Student: The target is the type IIL restriction-modification enzyme MmeI, from Corynebacterium.

Target sequence: MAPTTVFDRATIRHNLTEFKLRWLDRIKQWEAENRPATESSHDQQFWGDLLDCFGVNARDLYLYQRSAKRASTGRTGKIDMFMPGKVIGEAKSLGVPLDDAYAQALDYLLGGTIANSHMPAYVVCSNFETLRVTRLNRTYVGDSADWDITFPLAEIDEHIEQLAFLADYETSAYREEEKASPGSLSG

Starting minibinder: MEEKKYNFKEFFRFFIKYFQKFVSSDSPEYYAYYLGIAQNFYRTFKHKMDPKQKRQIRKLIDYIKRKLK

Predicted complex (target, then binder):
Amino acid sequence: MAPTTVFDRATIRHNLTEFKLRWLDRIKQWEAENRPATESSHDQQFWGDLLDCFGVNARDLYLYQRSAKRASTGRTGKIDMFMPGKVIGEAKSLGVPLDDAYAQALDYLLGGTIANSHMPAYVVCSNFETLRVTRLNRTYVGDSADWDITFPLAEIDEHIEQLAFLADYETSAYREEEKASPGSLSG
Amino acid sequence: MEEKKYNFKEFFRFFIKYFQKFVSSDSPEYYAYYLGIAQNFYRTFKHKMDPKQKRQIRKLIDYIKRKLK
Repeated sequence: MAPTTVFDRATIRHNLTEFKLRWLDRIKQWEAENRPATESSHDQQFWGDLLDCFGVNARDLYLYQRSAKRASTGRTGKIDMFMPGKVIGEAKSLGVPLDDAYAQALDYLLGGTIANSHMPAYVVCSNFETLRVTRLNRTYVGDSADWDITFPLAEIDEHIEQLAFLADYETSAYREEEKASPGSLSG
Repeated sequence: MEEKKYNFKEFFRFFIKYFQKFVSSDSPEYYAYYLGIAQNFYRTFKHKMDPKQKRQIRKLIDYIKRKLK
């Protein structure tokens, strides 16, 4: 076995079910207290809990944070979750449109401090109640392989295949379409 | 400049400027990736774009498609 944990699909589904129940309960508490989800400390916990579902060690969360310059300001900020060549993740407060999270992710990617070979294949955006997963086109012209899917948190356990790339040990069953892209990483 | 907020007009201008710079770098192995970014940008933000901005991003997309031929 590789040095990382390999979870089967049933285990991942169970973990995502517990994850969604925990976070749905938090959203319910925030709404009942009439507090907007402006508490930024929840962003890191959200990403760590999500990565744990796939067996990615949450204690290594700091390894996935990355400082990057923003194109819009020229100033350095911290990306919520970044795995070179794999994913950039950005969260916004409850009720904020997901396109704001996507804009912030692009602001980091185009700011001049992320090398082309580190550009992610995926963007994950969240405002806790809704997620959008975008696979960026990594093939040459004419055959766009990009896609995106938006789903509520309550349905996250139904989207294992769209989230399986998060695992460091992704099997061929979860990653075949990503590996089939000719020319990716040919820099 | 304050880092806290930016309006869409300023963000759009930076996106176009930086994106054209990356595409013009003659790294053809990344053109398909940049096409995907541009197409996703249009799909995501077209509801915030005025007609001039829509024309600019469509011209950029067309340019990248031609470079890939």

Tutor: The structures and outcomes here are all model-based predictions, untested by experiment.

Student: In the first trial, do the binder substitutions R to F at position 43 and K to E at position 65 reduce its hold?

Tutor: No, the predicted hold is about the same, so neither is kept. Binder position 43 trades a salt bridge with target D146 for packing on target W147, perhaps an even exchange. Position 65 makes no steady contact either way.

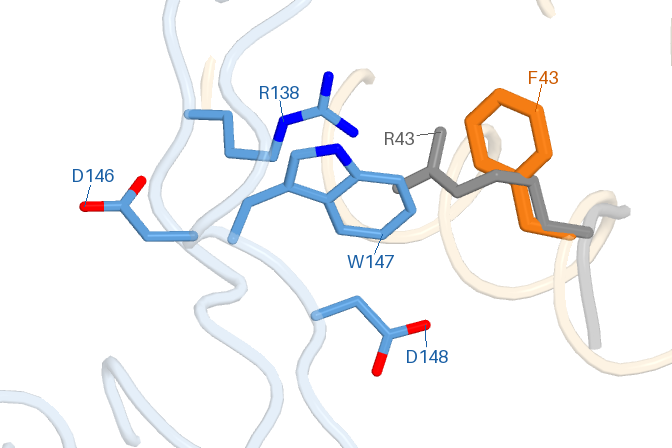
R to F at position 43 near target D146 and W147, with the old side chain gray, the new one orange and target residues blue. Dashes in these pictures mark polar contacts in a single prediction; the description keeps to bonds found in a majority of the models.

Student: Could F to L at position 14, with N to D at position 40, cost some grip?

Tutor: Yes, the predicted grip loosens, and no reliable pose emerges. Binder F14 had rested against target A71 and S72, and N40 had hydrogen-bonded to target D146. An acid beside D146 may be repelled, but the smaller leucine could also be responsible.

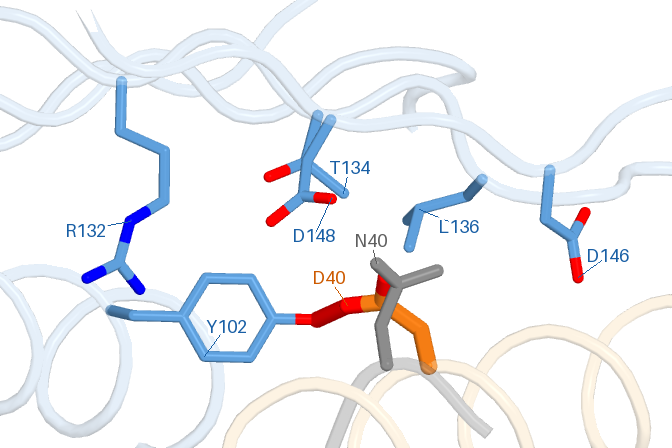
N to D at position 40, near target Y102, D146 and D148.

Student: Should K to Q at position 48 be considered a gain-of-binding substitution?

Tutor: No, predicted binding is neutral, and we keep the lysine. Its salt bridges with target D99 and D100 give way to a glancing contact with D99, and binder R43 loses its bridge to target D146. These charge pairs apparently contribute little.

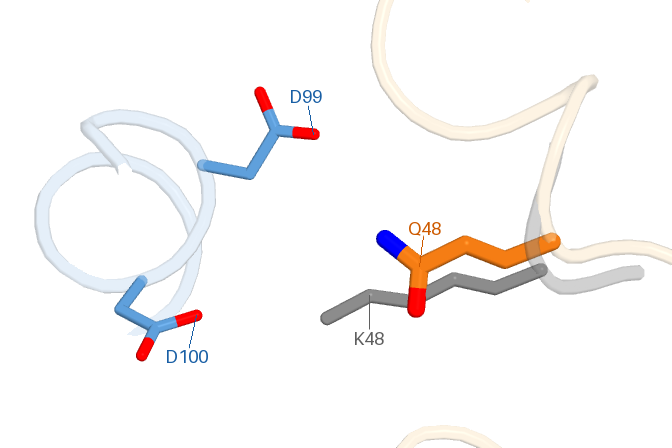
K to Q at position 48, near target D99 and D100.

Student: Would E to Q at position 29 bind more weakly than the best design so far, or more strongly?

Tutor: Probably neither; the predictions are roughly equal, so it is not kept. Neither side chain touches the target steadily, which may be why removing the charge matters little.

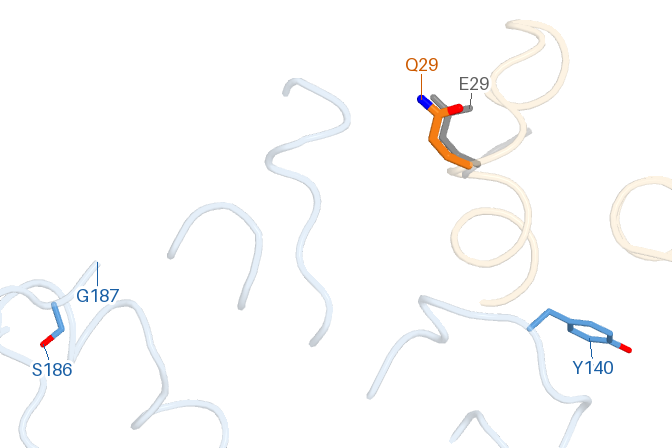
E to Q at position 29, with target Y140, S186 and G187.

Student: Does E to K at position 3, with F to G at position 45, leave binding intact?

Tutor: No, it impairs predicted binding. Binder position 3 has no steady contact before or after. F45, in the binder's second helix, had packed against target D99, Y102 and A103, and glycine loses all of that. The missing ring is the likelier cause, though this trial doesn't isolate it.

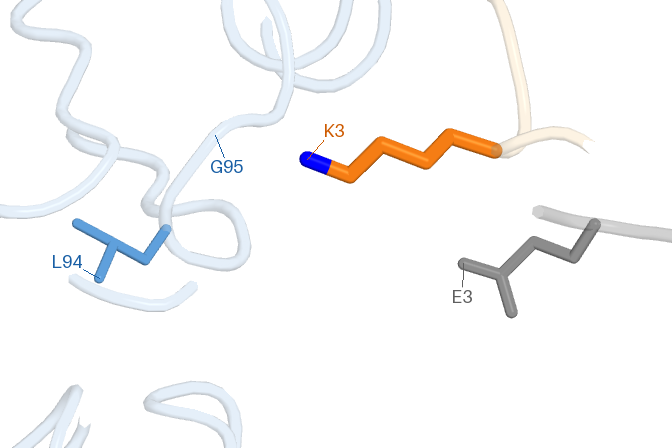
E to K at position 3 near target L94 and G95, with the old binder laid onto the new pose.

Student: Do I to P at position 37 and F to Q at position 45 reduce the hold?

Tutor: Yes, the predicted hold falls sharply, with no trustworthy pose. Binder I37 had only grazed target L106 and L136, but proline tends to disrupt a helix, and glutamine removes the F45 ring. Either could do the damage.

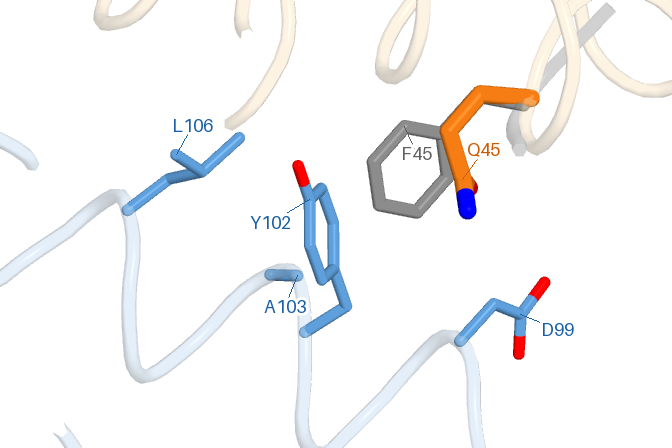
F to Q at position 45 near target D99, Y102 and A103, with the variant laid onto the earlier pose.

Student: Could N to S at position 40 cost some grip?

Tutor: No, the predicted grip tightens, making this the best design so far. The binder's hydrogen bond here moves from target D146 to target Y102. A short, uncharged hydroxyl may fit this spot better than an amide or an acid.

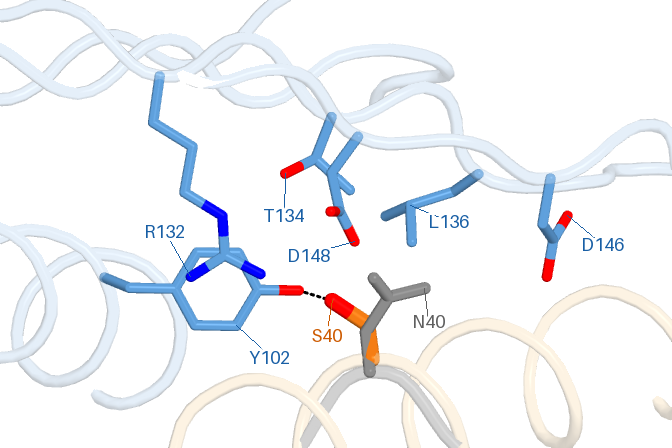
N to S at position 40, near target Y102 and D146.

Student: Is Y to F at position 34 a gain-of-binding substitution?

Tutor: No, it is predicted to lose binding. The tyrosine lightly touches target N116, while phenylalanine brushes L110 instead. Elsewhere, binder F15 loses target L106, and binder T44 loses target R132. The hydroxyl may help seat the binder, though such faint local contacts hardly explain the loss.

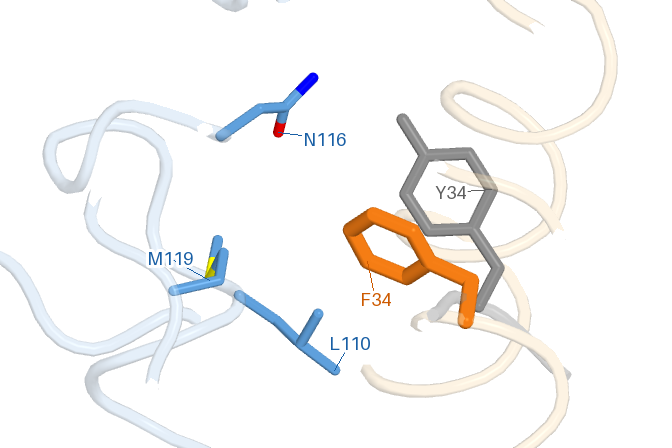
Y to F at position 34, near target L110 and N116.

Student: Would T to D at position 44 bind more weakly or more strongly?

Tutor: Much more weakly, the predictions suggest, and no dependable pose remains. Binder T44 had nestled against target D99, Y102 and R132, hydrogen-bonding to R132. Aspartate might seem a good partner for that arginine, but it probably forces a charge into a snug site beside D99.

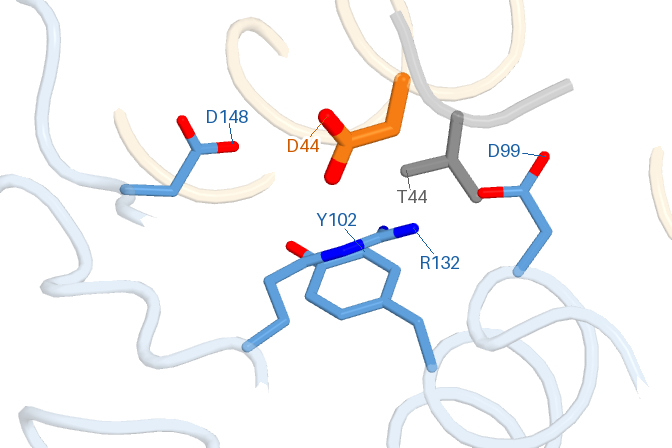
T to D at position 44, near target D99, Y102 and R132.

Student: Does I to M at position 37 leave binding intact?

Tutor: Yes, and predicted binding improves, so it joins S40 in the best design so far. Where isoleucine skimmed target L106 and L136, methionine packs against L106. Its longer, flexible chain seems to reach this hydrophobic patch better, although binder A32 loses contact with target T139.

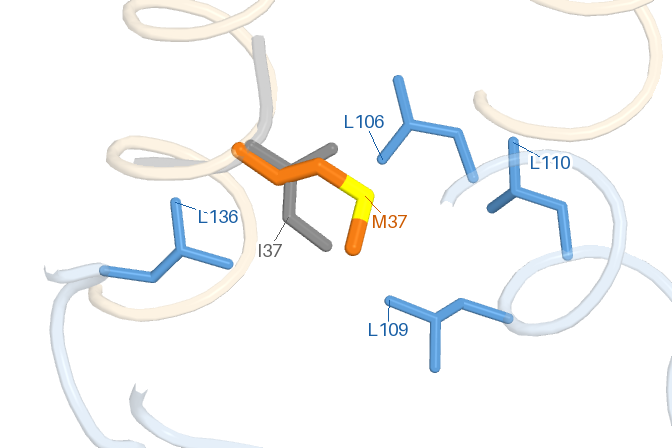
I to M at position 37, near target L106 and L136.

Student: Do Y to D at position 30 and Q to M at position 39 reduce the hold?

Tutor: Yes, the predicted hold is reduced. Binder Y30 had lain against target N116 and Y140, whereas aspartate only skims N116 and R138. Position 39 gives up a faint contact with target D146, and binder D26 loses its hydrogen bond to N116. Losing the broad ring may matter most, but the effects aren't separated.

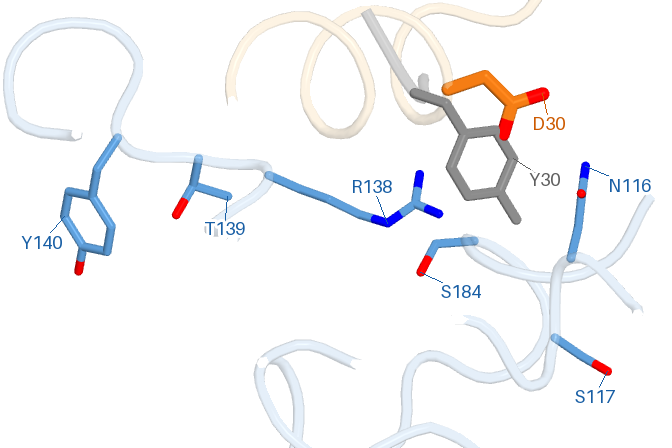
Y to D at position 30, near target N116, R138 and Y140.

Student: Could E to M at position 3, with F to H at position 15, cost some grip?

Tutor: Yes, the predicted grip loosens greatly. In the best design so far, binder E3 packs against target K92 and S93 and hydrogen-bonds to S93; methionine does neither. Binder Y6 also loses target Q104 and D107. Histidine keeps F15's contacts with target L106 and L110, but is more polar and may suit leucines poorly. Either substitution could be responsible.

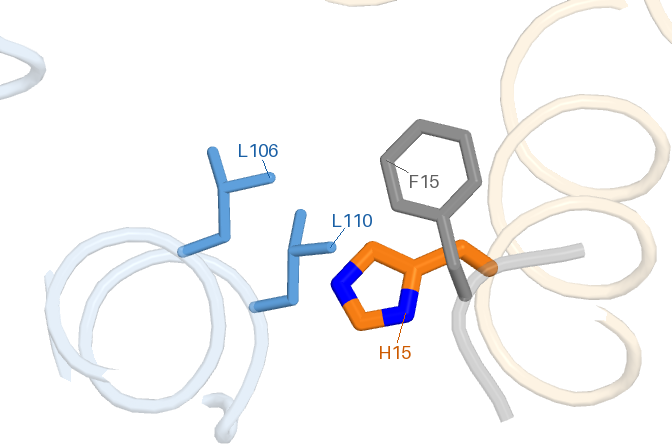
F to H at position 15, near target L106 and L110.

Student: Should R to P at position 43, with F to L at position 45, count as a gain in binding?

Tutor: No, the predicted loss is large, and the pose shifts. Proline removes the binder's salt bridges with target D146 and D148, and may distort the helix. Leucine still meets target D99 and A103 but misses Y102. Since phenylalanine was tolerated at 43, I suspect the proline or the missing ring more than the lost charge.

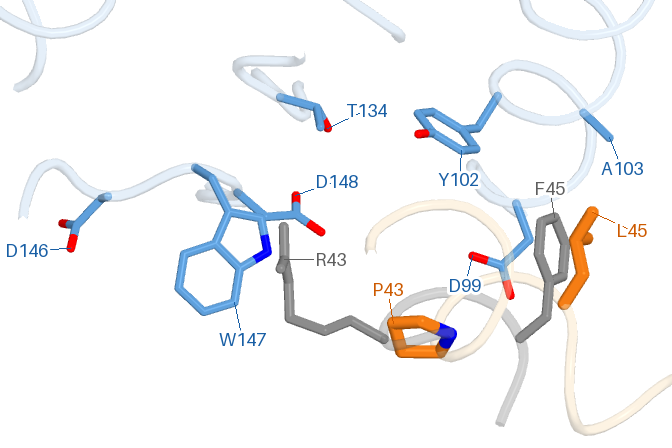
R to P at position 43 and F to L at position 45, near target D99, Y102, A103, D146 and D148.

Student: Would F to N at position 45, alone, bind more weakly or more strongly?

Tutor: Far more weakly, by prediction, with no convincing pose. This isolates binder position 45: a small amide apparently cannot replace the ring against target D99, Y102 and A103. That fits the losses in the trials with glycine, glutamine and leucine there.

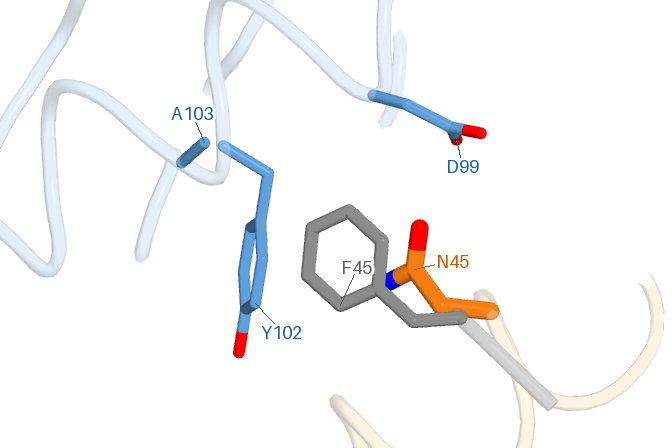
F to N at position 45 near target D99, Y102 and A103, with the variant laid onto the earlier pose.

Student: Does Y to V at position 18, with Y to E at position 33, leave binding intact?

Tutor: No, predicted binding is badly impaired. Binder position 18 switches from target A71 to L110. Binder Y33 had packed against target M119, P120, L136 and R138 and hydrogen-bonded to the P120 backbone, while glutamate merely grazes L136. A charge probably suits that largely nonpolar site poorly, though the valine may contribute too.

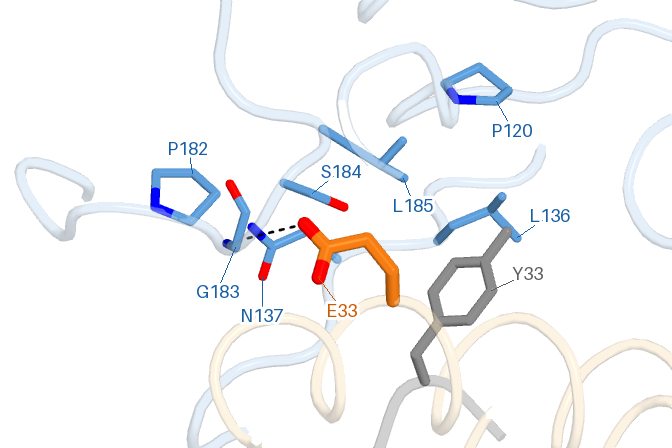
Y to E at position 33, near target P120 and L136.

Student: Do E to K at position 2 and G to S at position 36 reduce the hold?

Tutor: No, the predicted hold becomes firmer, and both are kept. Binder position 2 has no steady contact either way. Glycine 36 had scarcely met target L136 and D146; serine packs against L136 and N137, hydrogen-bonding to D146 and the N137 backbone. Binder A32 and L35 also gain packing on target T139 and Y140, respectively. The contacts point to the serine, but it is not tried alone.

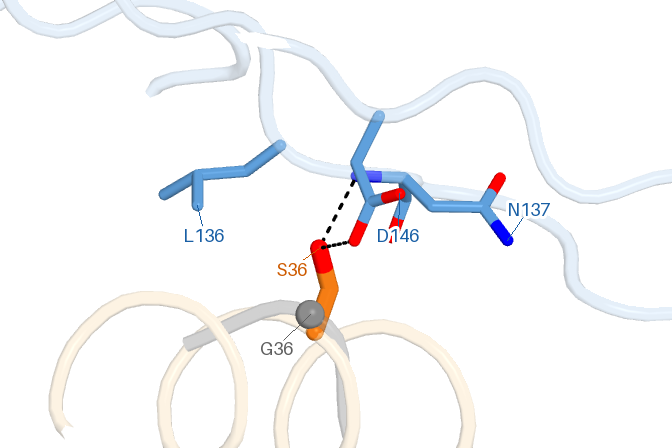
G to S at position 36, near target L136, N137 and D146.

Student: Which design is best overall, and what does this target want?

Tutor: That last design, predicted to bind far better than the start. It carries E to K at position 2, G to S at 36, I to M at 37 and N to S at 40.

Final sequence: MKEKKYNFKEFFRFFIKYFQKFVSSDSPEYYAYYLSMAQSFYRTFKHKMDPKQKRQIRKLIDYIKRKLK

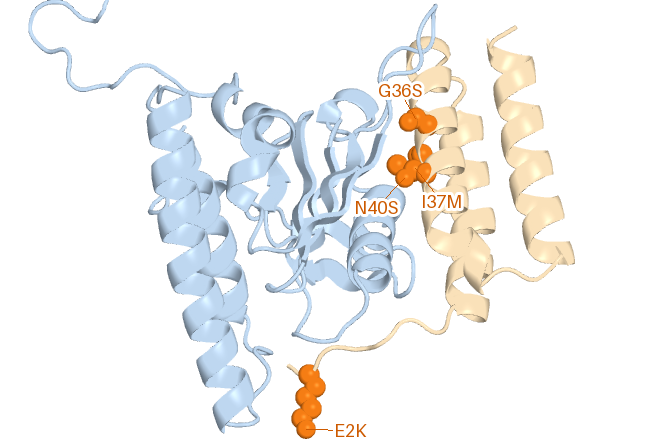
The final complex, with the target pale blue, the binder pale orange and side chains that differ from the start as orange spheres.

Tutor: The predictions favor hydrophobic cover along the target helix bearing Y102, A103, L106 and L110, above all from the binder's F45 ring, along with M37 and probably F15. They favor tyrosine at binder position 34 and, judging from paired substitutions, at 30 and 33, facing the target's N116 to P120 stretch. Small hydroxyl side chains suit binder positions 40, 44 and probably 36, where they hydrogen-bond to target Y102, R132 and D146, respectively. The binder's salt bridges at 43 and 48 look replaceable.

The predictions argue against a smaller or polar residue at 45 and against aspartate at 44. Less certainly, they also disfavor acids at 30, 33 and 40, and proline within the binder's second helix.